User: The target is the flagellar protein FliJ from Sphingomonadales: MSQIEQRGRIARVRRLQHGLAAATAAKASAHVQMLEGNDSRLGEMRRGMQANQGVTSGASLAGRGELAMRLEAARHSLTLTIQSARAASTLRERARLSARRDQESAEKLERSAARAARHQAETRRTARLRPRLRKSDGDAE

The starting nanobody is: QVQLVETGGGLVQPGGSLRLSCTASGFSVDSYDWTWYRQAPGKQRELVAVILGGSSYTNYTDSVRGRFTISRDNTKNMVYLQMNSLKPEDTAVYYCNVQFQPSWGQGTQVTVSS

Backbone model:
């Protein structure tokens, strides 16, 4: 396998690896955003309950207290899930950046091999022209 | 229903070591993100460590970085938390979780006492 073929194969693999890492990172980020949106909606429900704190009966106040406790429990559980999802998203982004650097390195080596092959071909063509011109053009008597 | 089982806790002196273990029925340790949390007396549960599925990438809360190591064994389908240089402030019930599952196991108690 030529150096150009080998470098091209490696570059294609790294490009695929980066694409997969990018898709995975995007999915992890979208999941964090979805969870954060759920938390914001629970926060709005809590603030709406607080804004309606007029004078009420004892039974009505006790019912609002129970709902408020359930809402806070749901937000606490969601907070743990968000922490875990954020941690995973951060690691997925690191993996994406690492895969991008690997792709860039492989593509640089591929370009280097291609330039070297063109230079070698140009040198060979020039060498063939020079010996032929000297031999054939008029020194023969 | 996910069933999470944590084991390996105990009583150790400061500076000691423990290895916690975690399994979850129906979940491959290589395919999912796994986390360890802990809950100290009178405190809320907090994140300790995470390991990504499909890779060896890990991260830790600052207070345990360099002392704790999360890992997995695909052959035994186990996730581990190796805890070294234990301090009294590490005393807590430790829980594992597979990401996005609402279920918790019973946890395993770690007590670091001089």

Where does it sit?

Advisor: On a helical face, mainly target H76 to S98, plus target H31. Numbering is sequential along each chain, not an antibody scheme. Structures and changes in binding are all computed, never measured.

User: Edits are to the binder, and the residues they touch are the target's. In CDR2, L52 packs against A88, L91 and R92, and Y57 against L91 and A95. Would L52T/Y57R mature affinity?

Advisor: No, predicted affinity stays flat, so the start remains the working design. T52 loses A88 but keeps L91 and R92. R57 touches what tyrosine did, probably through its long hydrocarbon stem.

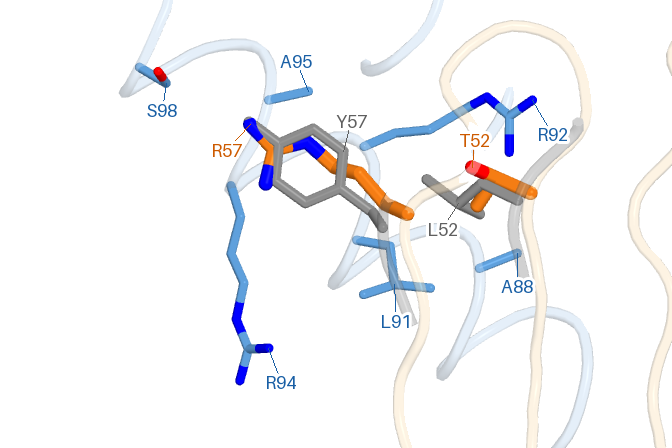
L52T/Y57R near target A88, L91, R92 and A95, with old side chains gray, new ones orange and target residues blue. Only one of the repeated predictions is pictured each time, with dashes for its possible hydrogen bonds; only those that persist from model to model count as bonds in the text.

User: G53's backbone hydrogen-bonds to R92, and Y57 and N59 both lean on L91. Tighter or looser after G53L/Y57K/N59K?

Advisor: Tighter, as modelled, and this becomes the working design. L53 only grazes R92, and K57 L91. K59 spreads over A87, T90 and L91, despite R94's like charge nearby, while binder T35 and Q99 gain contact with S84. Broader packing may help, but no edit can be credited alone.

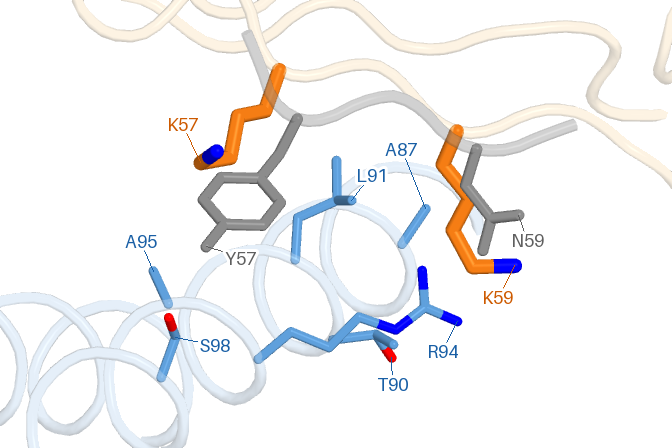
N59K and Y57K near target A87, T90, L91 and R94.

User: L52 lies against A88, L91 and R92, and P102 in CDR3 brushes S77. How would you classify L52Y/P102V?

Advisor: Strongly affinity-reducing in the prediction, with no reliable placement on the target. Tyrosine may crowd the helix, or losing proline may reshape CDR3.

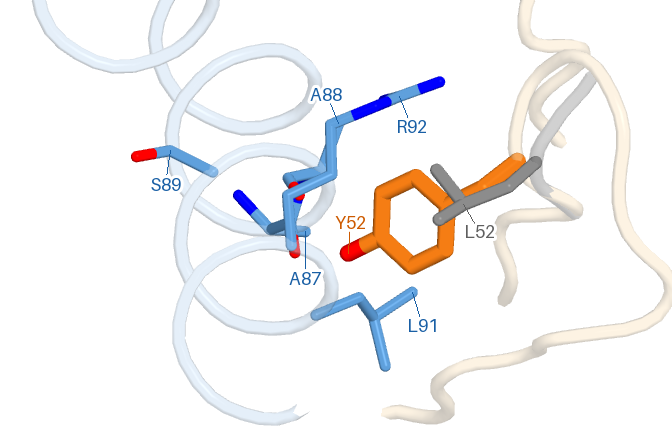
L52Y laid onto the earlier pose, near target A88, L91 and R92.

User: D33 in CDR1 forms a salt bridge with R92, L53 grazes R92, and K59 covers A87, T90 and L91. Any penalty from D33P/L53P/K59N?

Advisor: Yes, a large predicted penalty, and the pose is uncertain. Proline cannot pair with arginine's charge, so the missing salt bridge is one suspect.

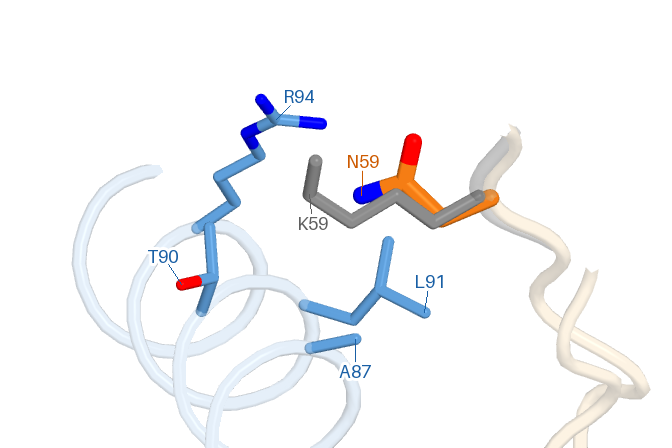
K59N laid onto the earlier pose, near target A87, T90, L91 and R94.

User: K57 skims L91, K59 covers A87, T90 and L91, and Q101 has no lasting contact. Does K57Y/K59S/Q101T reduce binding?

Advisor: No, computed binding holds, and the working design stays. Y57 packs along L91, R94 and A95 and hydrogen-bonds to S98, but S59 keeps only L91 and T101 remains free. Elsewhere, hydrogen bonds to H76 and R92 appear while binder T35 leaves S84. Gains and losses plausibly cancel.

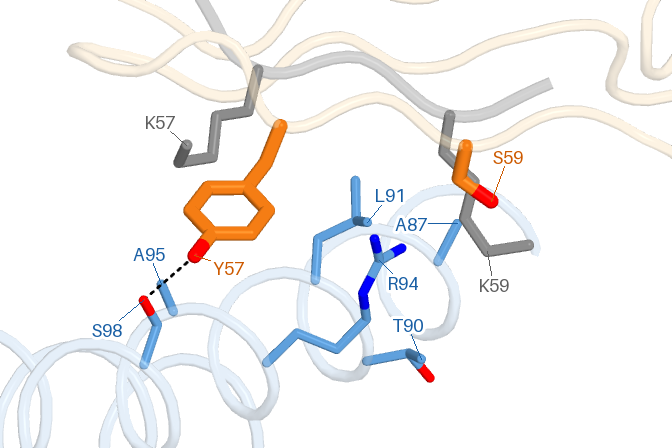
K59S and K57Y near target T90, L91, R94, A95 and S98.

User: L52 rests on A88, L91 and R92, with L53 at the edge of R92. Is L52Y/L53K affinity-maturing?

Advisor: No, predicted affinity erodes sharply, without a dependable pose. A repeat loss with Y52 suggests the ring is too bulky, though K53 could also repel R92.

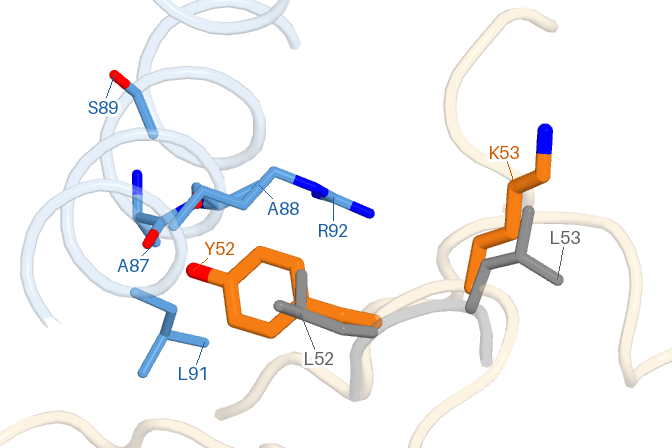
L52Y/L53K laid onto the earlier pose, near target A88, L91 and R92.

User: L53 and K57 only skim R92 and L91, respectively. Tighter or looser with L53P/K57Y?

Advisor: Tighter in the model, making this the working design. P53 still just grazes R92, while Y57 lies across L91, R94 and A95. Binder Y37 trades its hydrogen bond to L80's backbone for one to S84, which binder T35 largely leaves. The ring's coverage may help, and proline may steady the loop.

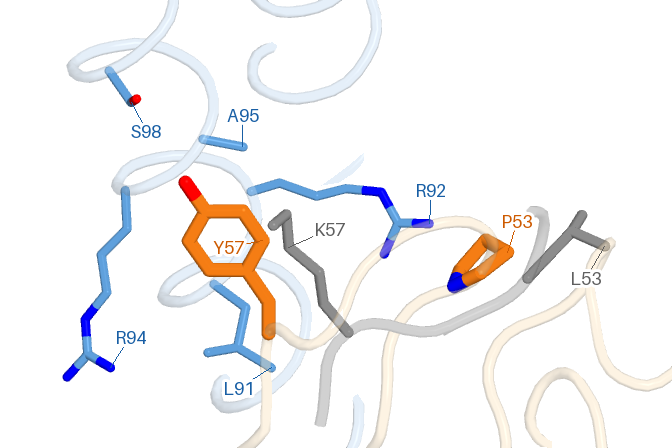
K57Y/L53P near target L91, R92, R94 and A95.

User: L52 contacts A88, L91 and R92, and P53 brushes R92. Is L52S/P53W enhancing, reducing or neutral?

Advisor: Heavily affinity-reducing, by prediction, with no convincing pose. Serine lacks the methyl group that even threonine offers for packing, and tryptophan could distort the loop.

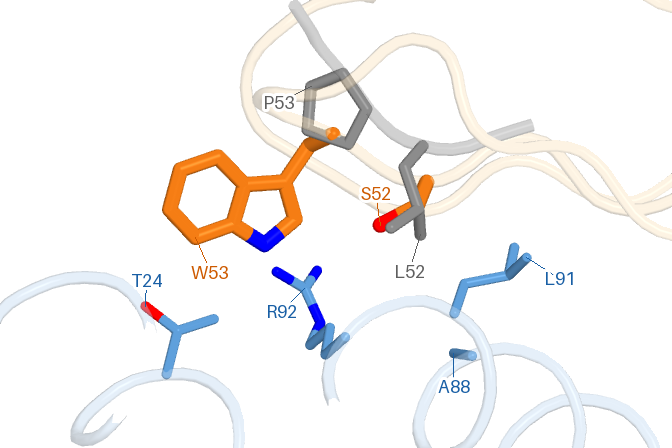
L52S/P53W near target A88, L91 and R92.

User: T35 lightly touches S84, and L52 still meets A88, L91 and R92. Is there a cost to T35S/L52N?

Advisor: Yes, a steep computed cost, and the placement is unreliable. Asparagine is near leucine's size, so its polarity may suit this greasy patch poorly, though S35 could contribute.

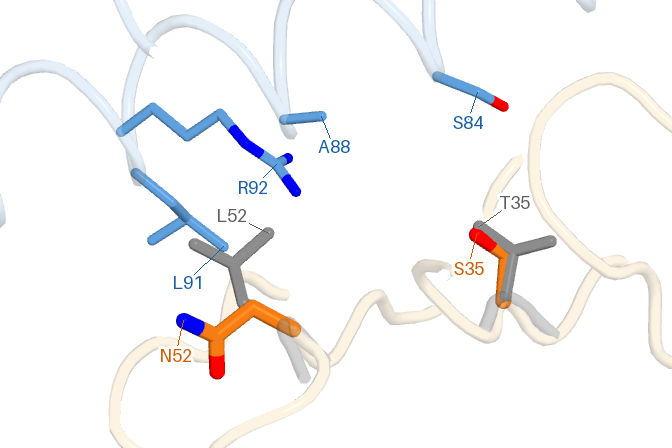
L52N/T35S laid onto the earlier pose, near target S84, A88, L91 and R92.

User: V50 packs against A87 and L91, and F100 against S84, A85 and A88. Does V50R/F100Y reduce binding?

Advisor: Yes, predicted binding falls a long way, and no trustworthy pose emerges. A long, charged arginine probably fits badly in valine's nonpolar spot, but tyrosine's hydroxyl may also interfere.

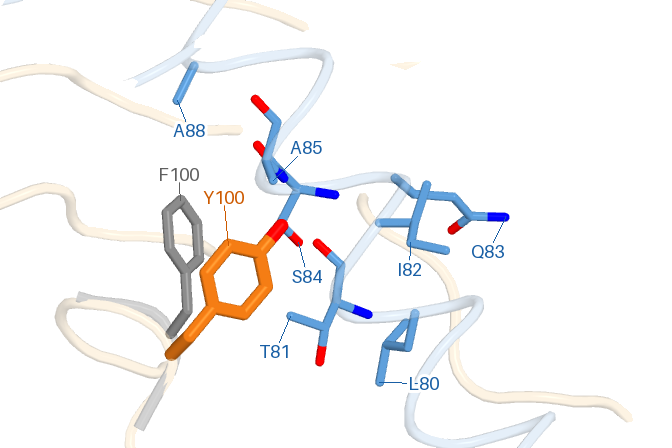
F100Y laid onto the earlier pose, near target S84, A85 and A88.

User: D33 pairs with R92, and Y57 covers L91, R94 and A95. Would D33R/Y57D count as maturation?

Advisor: No, modelled affinity drops greatly, leaving the pose in doubt. R33 would likely repel R92, and aspartate offers little of the ring's packing surface.

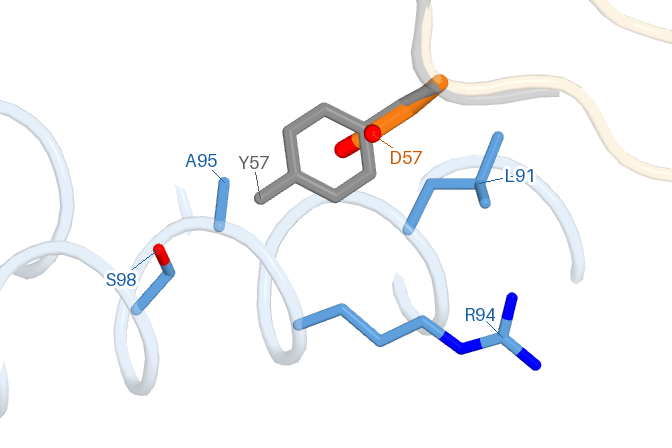
Y57D laid onto the earlier pose, near target L91, R94 and A95.

User: Y57 covers L91, R94 and A95, while K59 touches A87 and L91, close to R94's like charge. Tighter or looser after Y57M/K59V?

Advisor: Much looser, according to the prediction. M57 and V59 touch the same residues as before and the charge conflict is gone, so the contacts don't explain it.

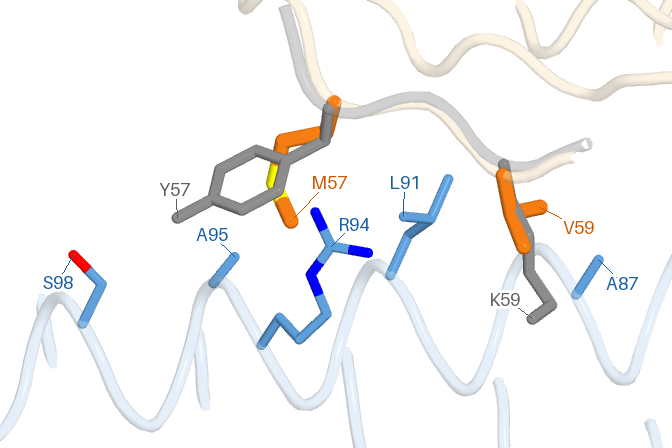
Y57M/K59V near target A87, L91, R94 and A95.

User: Neither S55 in CDR2 nor Q101 in CDR3 touches the target consistently. How does S55G/Q101T classify?

Advisor: Affinity-enhancing, as computed, and it becomes the working design. Neither new residue makes lasting contact, but binder Y37 regains its hydrogen bond to L80's backbone, and binder L47's backbone forms one to Q83. The effect is presumably indirect, perhaps through loop shape.

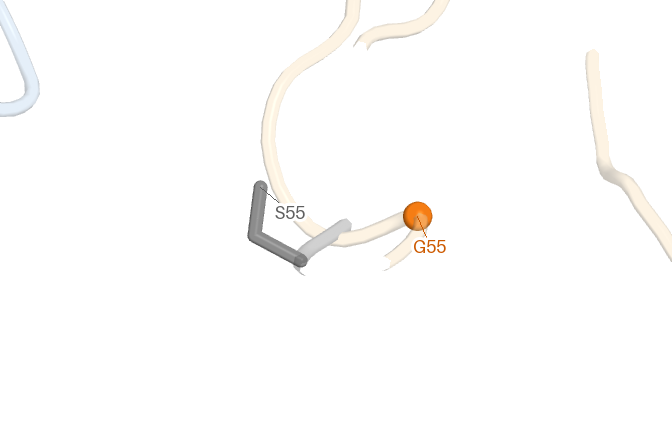
S55G, with no target residue close enough to be drawn.

User: D33 pairs with R92, Y57 covers L91, R94 and A95, and K59 covers A87, T90 and L91. Any penalty from D33F/Y57Q/K59R?

Advisor: Yes, a severe one is predicted, with no credible pose. As in the other trials replacing D33, losing the salt bridge may matter, although the ring at 57 goes too.

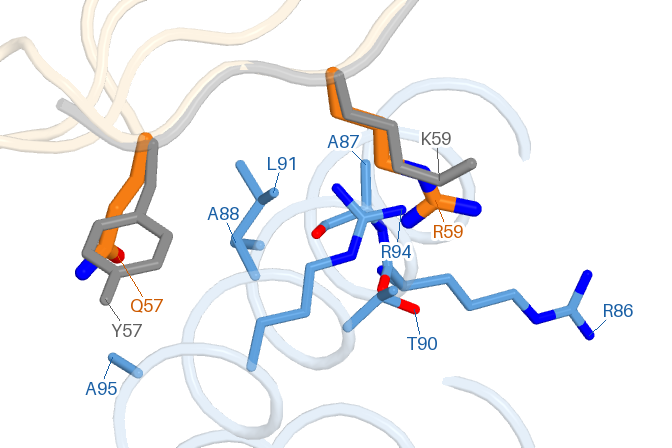
K59R and Y57Q laid onto the earlier pose, near target A87, T90, L91 and R94.

User: S28 and Y32 in CDR1 have no stable contacts, and F100 now rests on H31 and T81. Does S28T/Y32K/F100V reduce binding?

Advisor: No, predicted binding holds, and the working design is unchanged. None of the new residues touches the target consistently, which suggests F100's packing is dispensable here.

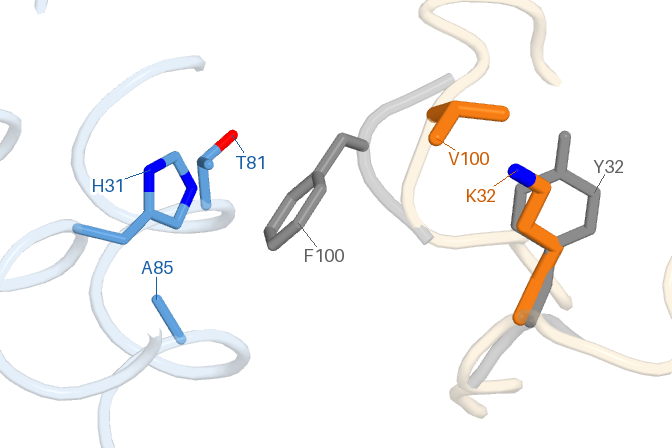
F100V and Y32K near target H31, T81 and A85.

User: Which design is best overall, and what does this target want?

Advisor: The best carries G53P/S55G/N59K/Q101T relative to the start: QVQLVETGGGLVQPGGSLRLSCTASGFSVDSYDWTWYRQAPGKQRELVAVILPGGSYTKYTDSVRGRFTISRDNTKNMVYLQMNSLKPEDTAVYYCNVQFTPSWGQGTQVTVSS

It is predicted to bind far better than the start, with moderate confidence in its interface.

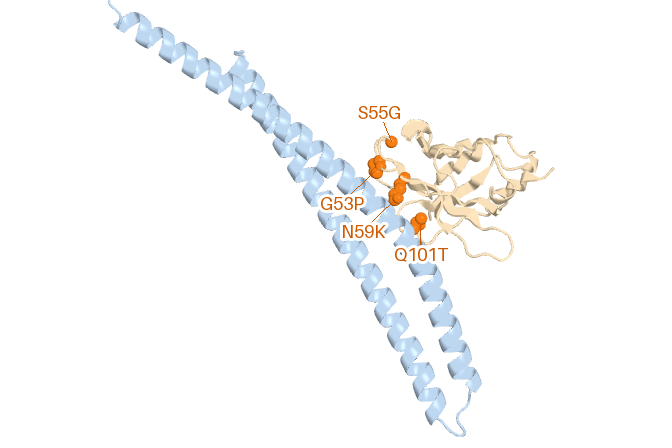
The whole final complex, target pale blue and binder pale orange, with side chains that differ from the start as orange spheres.

The predictions favor surrounding target L91 with nonpolar surface: compact valine at binder position 50, leucine at 52, a tyrosine ring at 57 and lysine's long stem at 59. They also favor acidic binder D33 opposite target R92. Binder framework residues Y37, R45, L47 and W104 hold the stretch from target L80 to S84 through packing and hydrogen bonds. Proline at 53, glycine at 55 and threonine at 101 appear to act indirectly, if at all.

There is some latitude, since variants with threonine at 52, arginine or lysine at 57, or valine at 100 hold up in the models. The predictions argue against replacing D33, putting charge at 50, or using tyrosine, serine or asparagine at 52. Every trial combines edits, so these preferences remain inferences.